Mutating a nanobody against coiled-coil domain-containing protein 58

Target, coiled-coil domain-containing protein 58 from Spizellomyces: MMDPTVNPAVCEDFSLFKRVLKDLRTLDDNVVPRLNALTTRSVDLNKSCRAFYEQLDESYRHRERLISKCKHLTDERIATKRKQLEEQPNDIDLKLSIQADEAKARAINAEFTVEEILRERTSEVFKARCWGTLVSEDFWKVLR

Starting nanobody, numbered sequentially rather than by an antibody scheme: EVQLVESGGGLVQAGGSLRLSCVASGITKPRISMAWYRQPPGNERDWVATIIGNIPLYADSVKGRFTVSRDNAKNTLYLQMNSLEPEDTATYYCWDDSSQIWGQGTLVTVSS

Predicted structure:
Amino acid sequence: MMDPTVNPAVCEDFSLFKRVLKDLRTLDDNVVPRLNALTTRSVDLNKSCRAFYEQLDESYRHRERLISKCKHLTDERIATKRKQLEEQPNDIDLKLSIQADEAKARAINAEFTVEEILRERTSEVFKARCWGTLVSEDFWKVLR
Amino acid sequence: EVQLVESGGGLVQAGGSLRLSCVASGITKPRISMAWYRQPPGNERDWVATIIGNIPLYADSVKGRFTVSRDNAKNTLYLQMNSLEPEDTATYYCWDDSSQIWGQGTLVTVSS
Repeated sequence: MMDPTVNPAVCEDFSLFKRVLKDLRTLDDNVVPRLNALTTRSVDLNKSCRAFYEQLDESYRHRERLISKCKHLTDERIATKRKQLEEQPNDIDLKLSIQADEAKARAINAEFTVEEILRERTSEVFKARCWGTLVSEDFWKVLR
Repeated sequence: EVQLVESGGGLVQAGGSLRLSCVASGITKPRISMAWYRQPPGNERDWVATIIGNIPLYADSVKGRFTVSRDNAKNTLYLQMNSLEPEDTATYYCWDDSSQIWGQGTLVTVSS
């Protein structure tokens, strides 16, 4: 049975990868107005905070799977090309292709740092607005 | 319990169009990623299209002909299929990533 969880096609196009990740991150980017809307007096705060927590959880897990899968696939491509280079060590096109992939790998890996920064900001706002909803500190940590 | 029910399949002439729907019920979590797959007779289930957040993705074989979309208010995923070919004949399945559940499938038959 195929695993439909993460489609490798998103990893083959770096601009698509970035676009998808940016879209999923709008939840964190808009955290202040989102939580302000949840904390009006006419809304059951604990229920609303729990619902927002569940939105974050689903988004964070999907973002972690996406970044990790794309990093893994890029690292595998580099390893394959390095084996090819051992057989043809003067192949300039292959060397340049490896360098391009290494730059992509660094850019993908940097997205984990962006996740950490976003979660730090989101956790501060969440704790201030949703103080009655206790969330473990491990929830905010990025799984690599 | 989450359930996915596909509909809109049927018999259509080559060059024709169909719109598939997948209605989700029993939802307790946000649905970040949903997809369409298809299983041609006697073959394995193949990826067709995915929507992640607001971003649609397509298999090369359907790009330009199929459009995936969703209506979150109705909890419904759509697949608009245009310029249908006999090779598109298959049972089409809906997939929800958050619940890890398939629908029952809806049969599409494209005759020449």

All structures and binding changes here are computed predictions, not laboratory measurements.

Trial 1. After the binder mutation Ile32Pro, does binding to the target go down? Prediction: yes, sharply. In the starting design, which remains the incumbent, Ile32 of the CDR1 loop rests against Glu58 and His62 on a target helix. With proline, no reliable complex emerges, perhaps because the ring restricts the loop and cannot reproduce that packing.

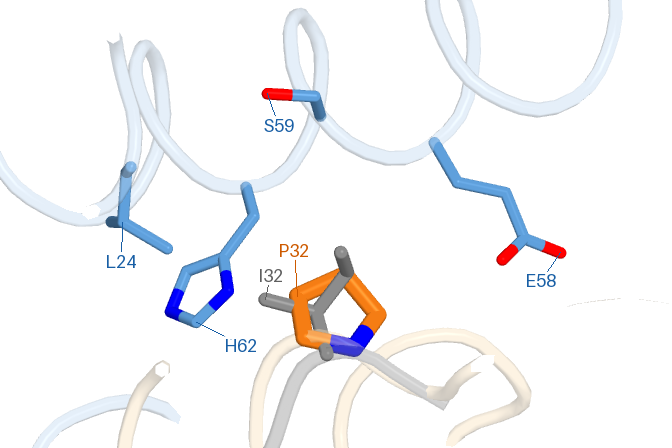
Ile32Pro, with the old side chain in gray, the new in orange, and target Leu24, Glu58, Ser59 and His62 in blue. In every panel, a dashed line is a polar contact in that particular model; the text goes by what most predictions agree on, which may be fewer bonds.

Trial 2. True or false: the Ile52Leu, Ile55Gln, Leu57Met variant binds less tightly than the incumbent. Prediction: true, much less tightly. The original CDR2 residues cover a largely hydrophobic patch: Ile52 meets target Val20, Leu24 and His62, Ile55 meets Arg19, Val20 and Asp23, and Leu57 meets Leu16. The variant cannot be placed confidently. Altered shape or added polarity could be responsible.

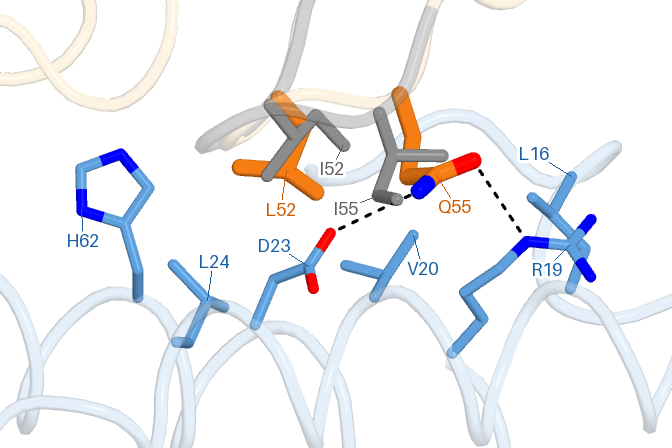
Ile55Gln and Ile52Leu beside target Arg19, Val20, Asp23, Leu24 and His62.

Trial 3. Would Pro30Ala, Ile32Phe and Ile52Leu together help or hurt the interaction? Prediction: hurt, badly. The incumbent's Pro30 lies against target Glu54 and Gln55, while both isoleucines reach His62. The variant's position is uncertain. Phenylalanine may be too bulky here, but no mutation is tested alone.

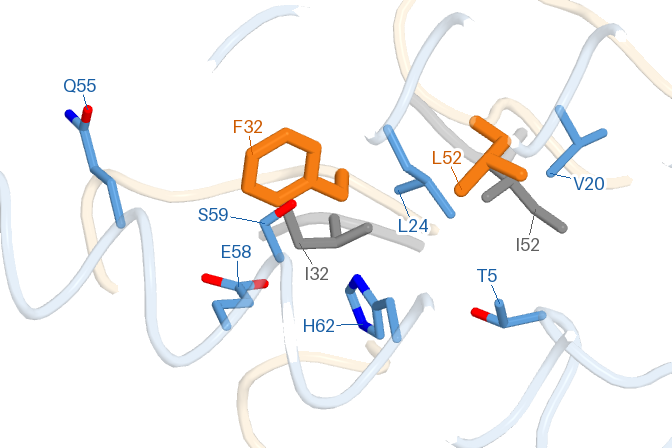
Ile32Phe and Ile52Leu near target Val20, Leu24, Glu58 and His62.

Trial 4. Give a verdict on Thr28Arg, Ile32Ser and Asn54Arg together: tighter, looser or the same binding? Prediction: far looser. In the incumbent, Thr28 grazes target Glu54, Ile32 contacts Glu58 and His62, and Asn54 hydrogen-bonds to Asp23. The variant has no dependable pose. Small, polar serine plausibly gives up the isoleucine's packing, though the effects cannot be separated.

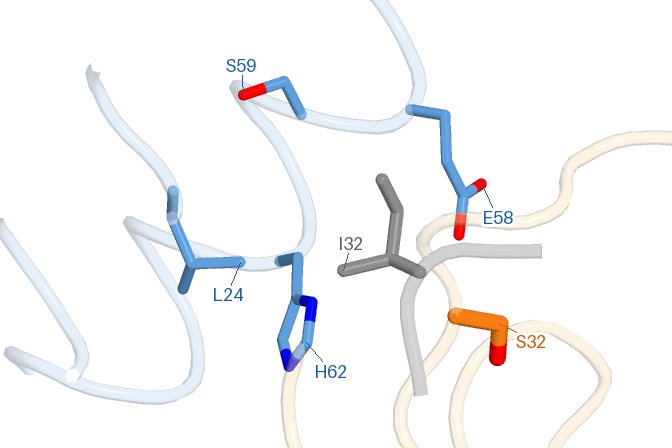
Ile32Ser with target Leu24, Glu58, Ser59 and His62.

Trial 5. Does binding fall after Asn54Arg alone? Prediction: no, it rises. Like asparagine, this CDR2 arginine presses against target Asp23 and makes a backbone hydrogen bond to it. The side-chain hydrogen bond becomes a salt bridge, and this charge pairing probably explains the gain. Asn54Arg joins the incumbent, and suspicion for trial 4 shifts to its companions.

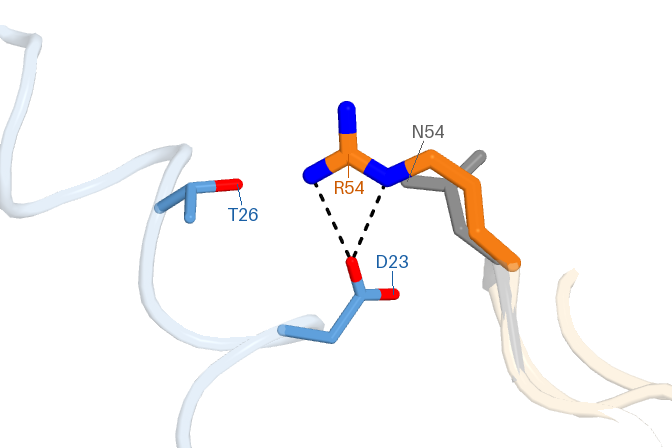
Asn54Arg beside target Asp23 and Thr26.

Trial 6. True or false: Gln100Glu weakens the incumbent's binding. Prediction: false; binding is roughly equal. Gln100 in CDR3 hydrogen-bonds to target Thr5, whereas glutamate finds no lasting partner. Binder Pro30 gains contact with target Glu54. The Thr5 bond seems dispensable, and the incumbent stays.

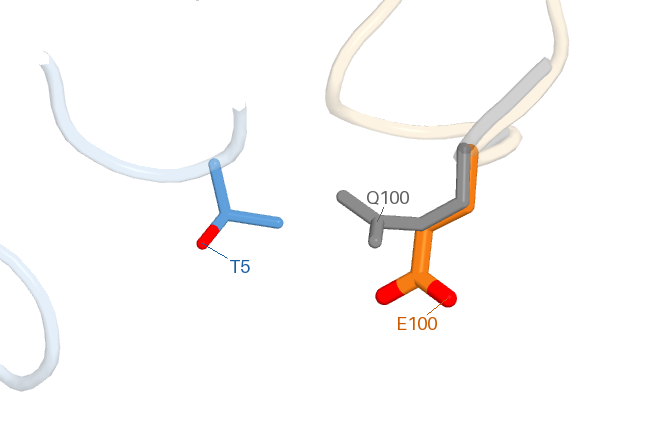
Gln100Glu near target Thr5.

Trial 7. Would combining Gly53Leu, Arg54Phe and Asp97Glu help or hurt? Prediction: hurt, greatly. The incumbent's Gly53 skims target Asp23 and Leu24, while Arg54 and CDR3's Asp97 form salt bridges with target Asp23 and Arg65, respectively. No convincing arrangement is found for the variant. Phenylalanine cannot pair with a charge and leucine may crowd CDR2, but the blame is unresolved.

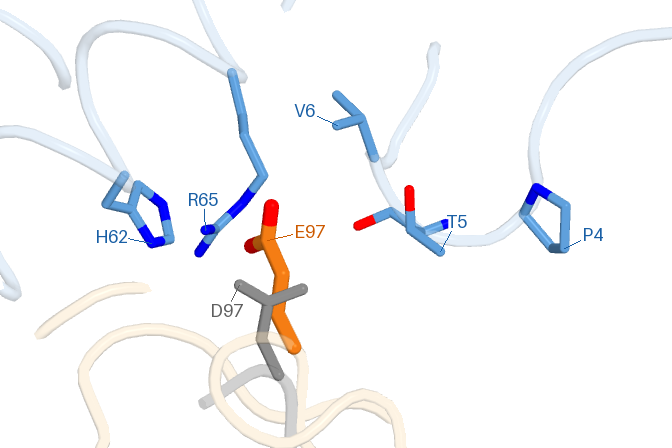
Asp97Glu among target Pro4, Thr5, Val6, His62 and Arg65.

Trial 8. What is the verdict on Gly53Leu with Ser98Asn: tighter, looser or the same? Prediction: much looser. Binder Gly53 sits close to target Asp23 and Leu24, and Ser98 in CDR3 hydrogen-bonds to target Glu58. The new contacts cannot be trusted. Gly53Leu is shared with trial 7, suggesting that the loop needs glycine's smallness or flexibility.

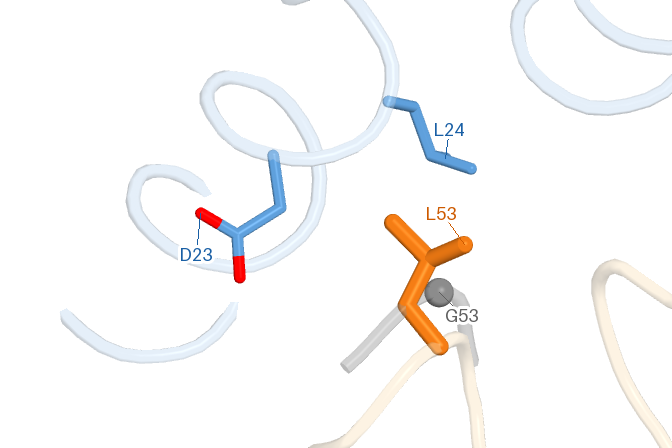
Gly53Leu beside target Asp23 and Leu24.

Trial 9. With Ser98Asn alone, does binding go down? Prediction: yes, it does. Asparagine keeps the hydrogen bond to target Glu58 and adds packing there. Binder Ser33 gains a hydrogen bond to target His62, as does Asp97 to the backbone of target Val6. These contacts do not explain the decline. It is milder than in trial 8, further implicating Gly53Leu there.

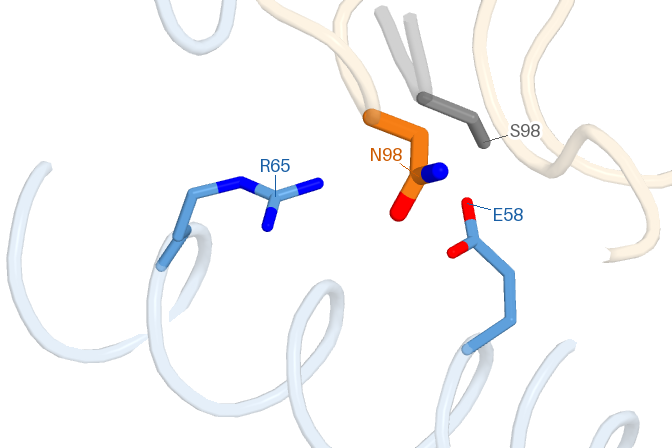
Ser98Asn with target Glu58 and Arg65.

Trial 10. True or false: the Leu57Gln variant binds less tightly than the incumbent. Prediction: false; they are about level. Leucine touches target Val10 and Leu16, while glutamine retains only Leu16. This CDR2 position apparently tolerates some polarity, but the mutation is not kept.

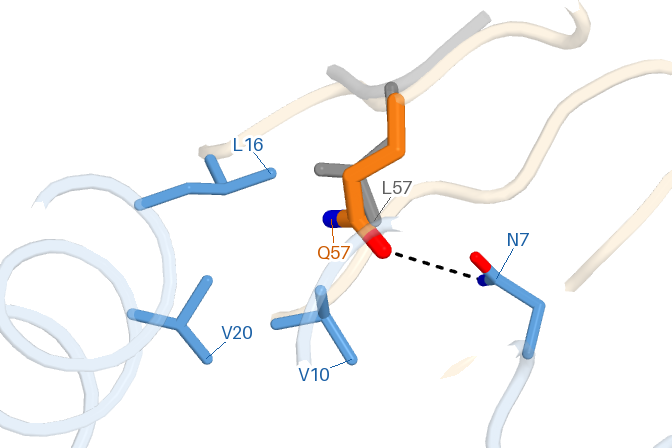
Leu57Gln near target Asn7, Val10, Leu16 and Val20.

Trial 11. Would Leu57Val plus Asp97Glu help or hurt? Prediction: help. The smaller valine still contacts target Val10 and Leu16. Glutamate preserves the salt bridge to target Arg65, and adds a hydrogen bond to His62 and contact with Thr5, which binder Trp95 now also touches. Glutamate's longer reach may be the advantage, although neither mutation is isolated. Both are carried forward.

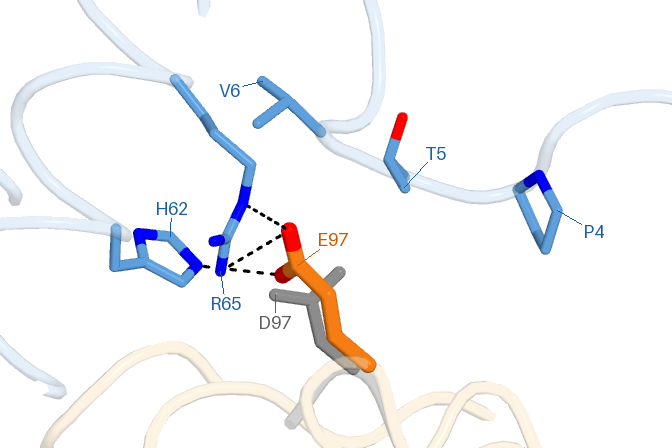
Asp97Glu with target Pro4, Thr5, Val6, His62 and Arg65.

Trial 12. Give a verdict on Ser98Asn, Ser99Asn and Gln100Glu together: tighter, looser or the same? Prediction: tighter. Asn98 keeps serine's hydrogen bond to target Glu58, packs against that residue and also bonds to His62, while binder Glu97 loses its His62 bond. Binder Trp95 gains a hydrogen bond to the backbone of target Pro4. Position 99 has no persistent contact before or after, and position 100 gives up faint ones with target Asp3 and Thr5. Since Ser98Asn alone hurts in trial 9, its effect may depend on its changed neighbours. All three enter the incumbent.

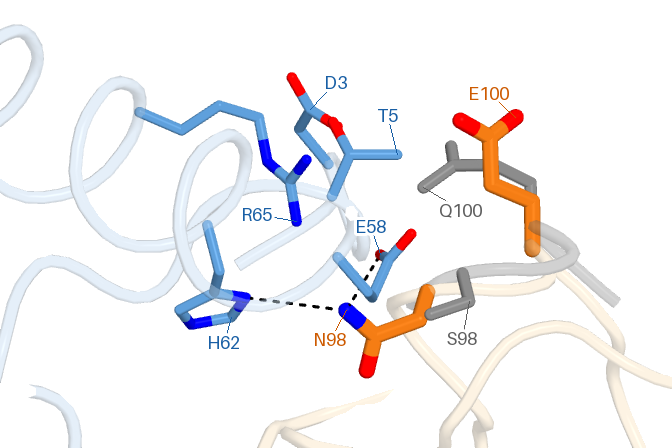
Ser98Asn and Gln100Glu near target Asp3, Thr5, Glu58, His62 and Arg65.

Trial 13. Does binding drop after Ser33Arg, Arg54Asn and Val57Pro? Prediction: yes, steeply. The incumbent's Ser33 brushes target His62, Arg54 pairs with Asp23, and Val57 covers Val10 and Leu16. The variant lacks a credible pose. Besides surrendering the salt bridge, it may suffer crowding from arginine or backbone distortion from proline.

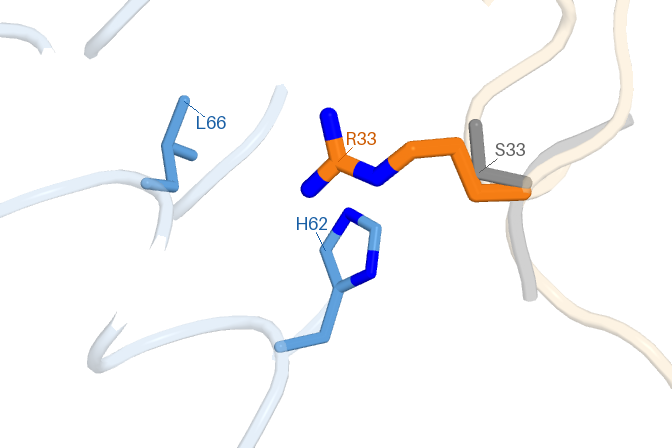
Ser33Arg, laid onto the earlier design's pose, beside target His62 and Leu66.

Trial 14. True or false: Pro30Phe, Ile32Leu and Val57Leu together loosen binding. Prediction: true, by a wide margin. Binder Pro30 and Ile32 fit along target Gln55, Glu58, Ser59 and His62, and Val57 meets Val10 and Leu16. The variant's placement is unreliable. Leu57 serves in earlier incumbents, so the CDR1 mutations are the likelier cause.

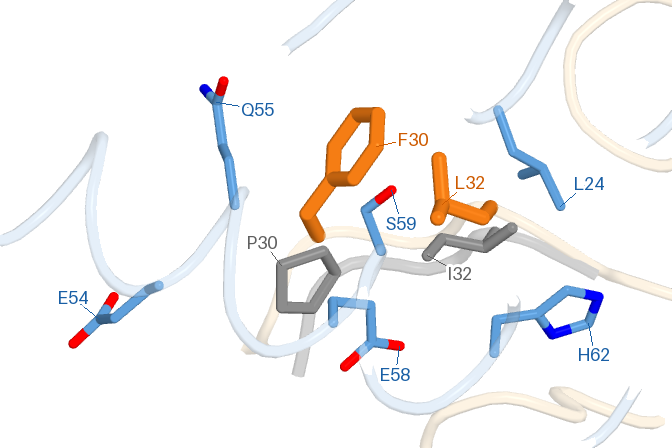
Ile32Leu and Pro30Phe along target Glu54, Gln55, Glu58, Ser59 and His62.

Trial 15. Would Pro30Gly, Ile52Tyr and Asn98His help or hurt? Prediction: hurt, severely. Glycine loses target Gln55 and scarcely reaches Glu58. Tyrosine keeps target Val20 but trades Leu24 for Val10, which binder Val57 loses. Histidine leans on target Glu58 without asparagine's hydrogen bonds, and binder Trp95 loses its bond to target Pro4. Each loss may contribute, and the incumbent stays.

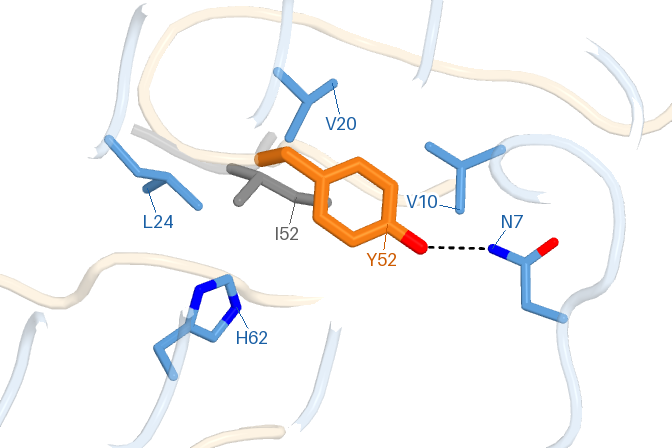
Ile52Tyr among target Asn7, Val10, Val20, Leu24 and His62.

The best design comes from trial 12 and carries Asn54Arg, Leu57Val, Asp97Glu, Ser98Asn, Ser99Asn and Gln100Glu. It is predicted to bind far better than the start, through a confidently modelled interface.

Final sequence: EVQLVESGGGLVQAGGSLRLSCVASGITKPRISMAWYRQPPGNERDWVATIIGRIPVYADSVKGRFTVSRDNAKNTLYLQMNSLEPEDTATYYCWDENNEIWGQGTLVTVSS

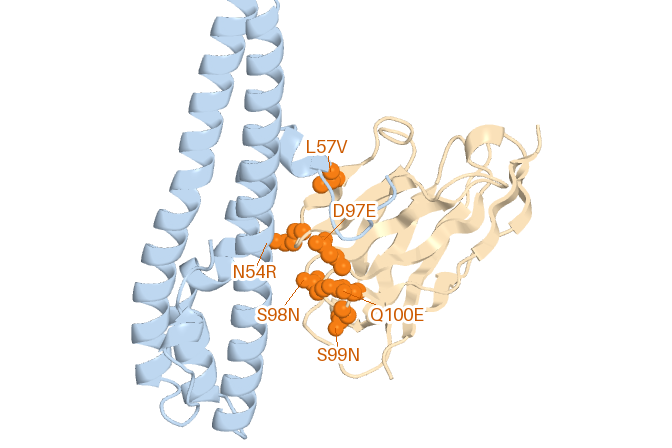
The final complex, with the target pale blue, the binder pale orange and the mutated side chains as orange spheres.

In CDR2, the predictions favor arginine at 54, opposite target Asp23, and aliphatic side chains at 52, 55 and 57 over target Val10, Leu16, Val20 and Leu24, though 57 also accepts glutamine. In CDR1, they favor keeping Pro30 and Ile32 against the target helix bearing Glu58 and His62. In CDR3, they favor an acidic residue at 97 and a hydrogen-bonding one at 98, with asparagine succeeding only alongside neighbouring mutations. Binder Tyr37, Trp95 and Trp102 surround target Pro4, and binder Trp47 meets target Asn7 and Ala9, but these aromatics are never varied.

The predictions disfavor proline at 32. Other replacements at 30, 32 or 52, leucine at 53, arginine at 33 and proline at 57 also look best avoided, although that evidence comes only from combined mutations.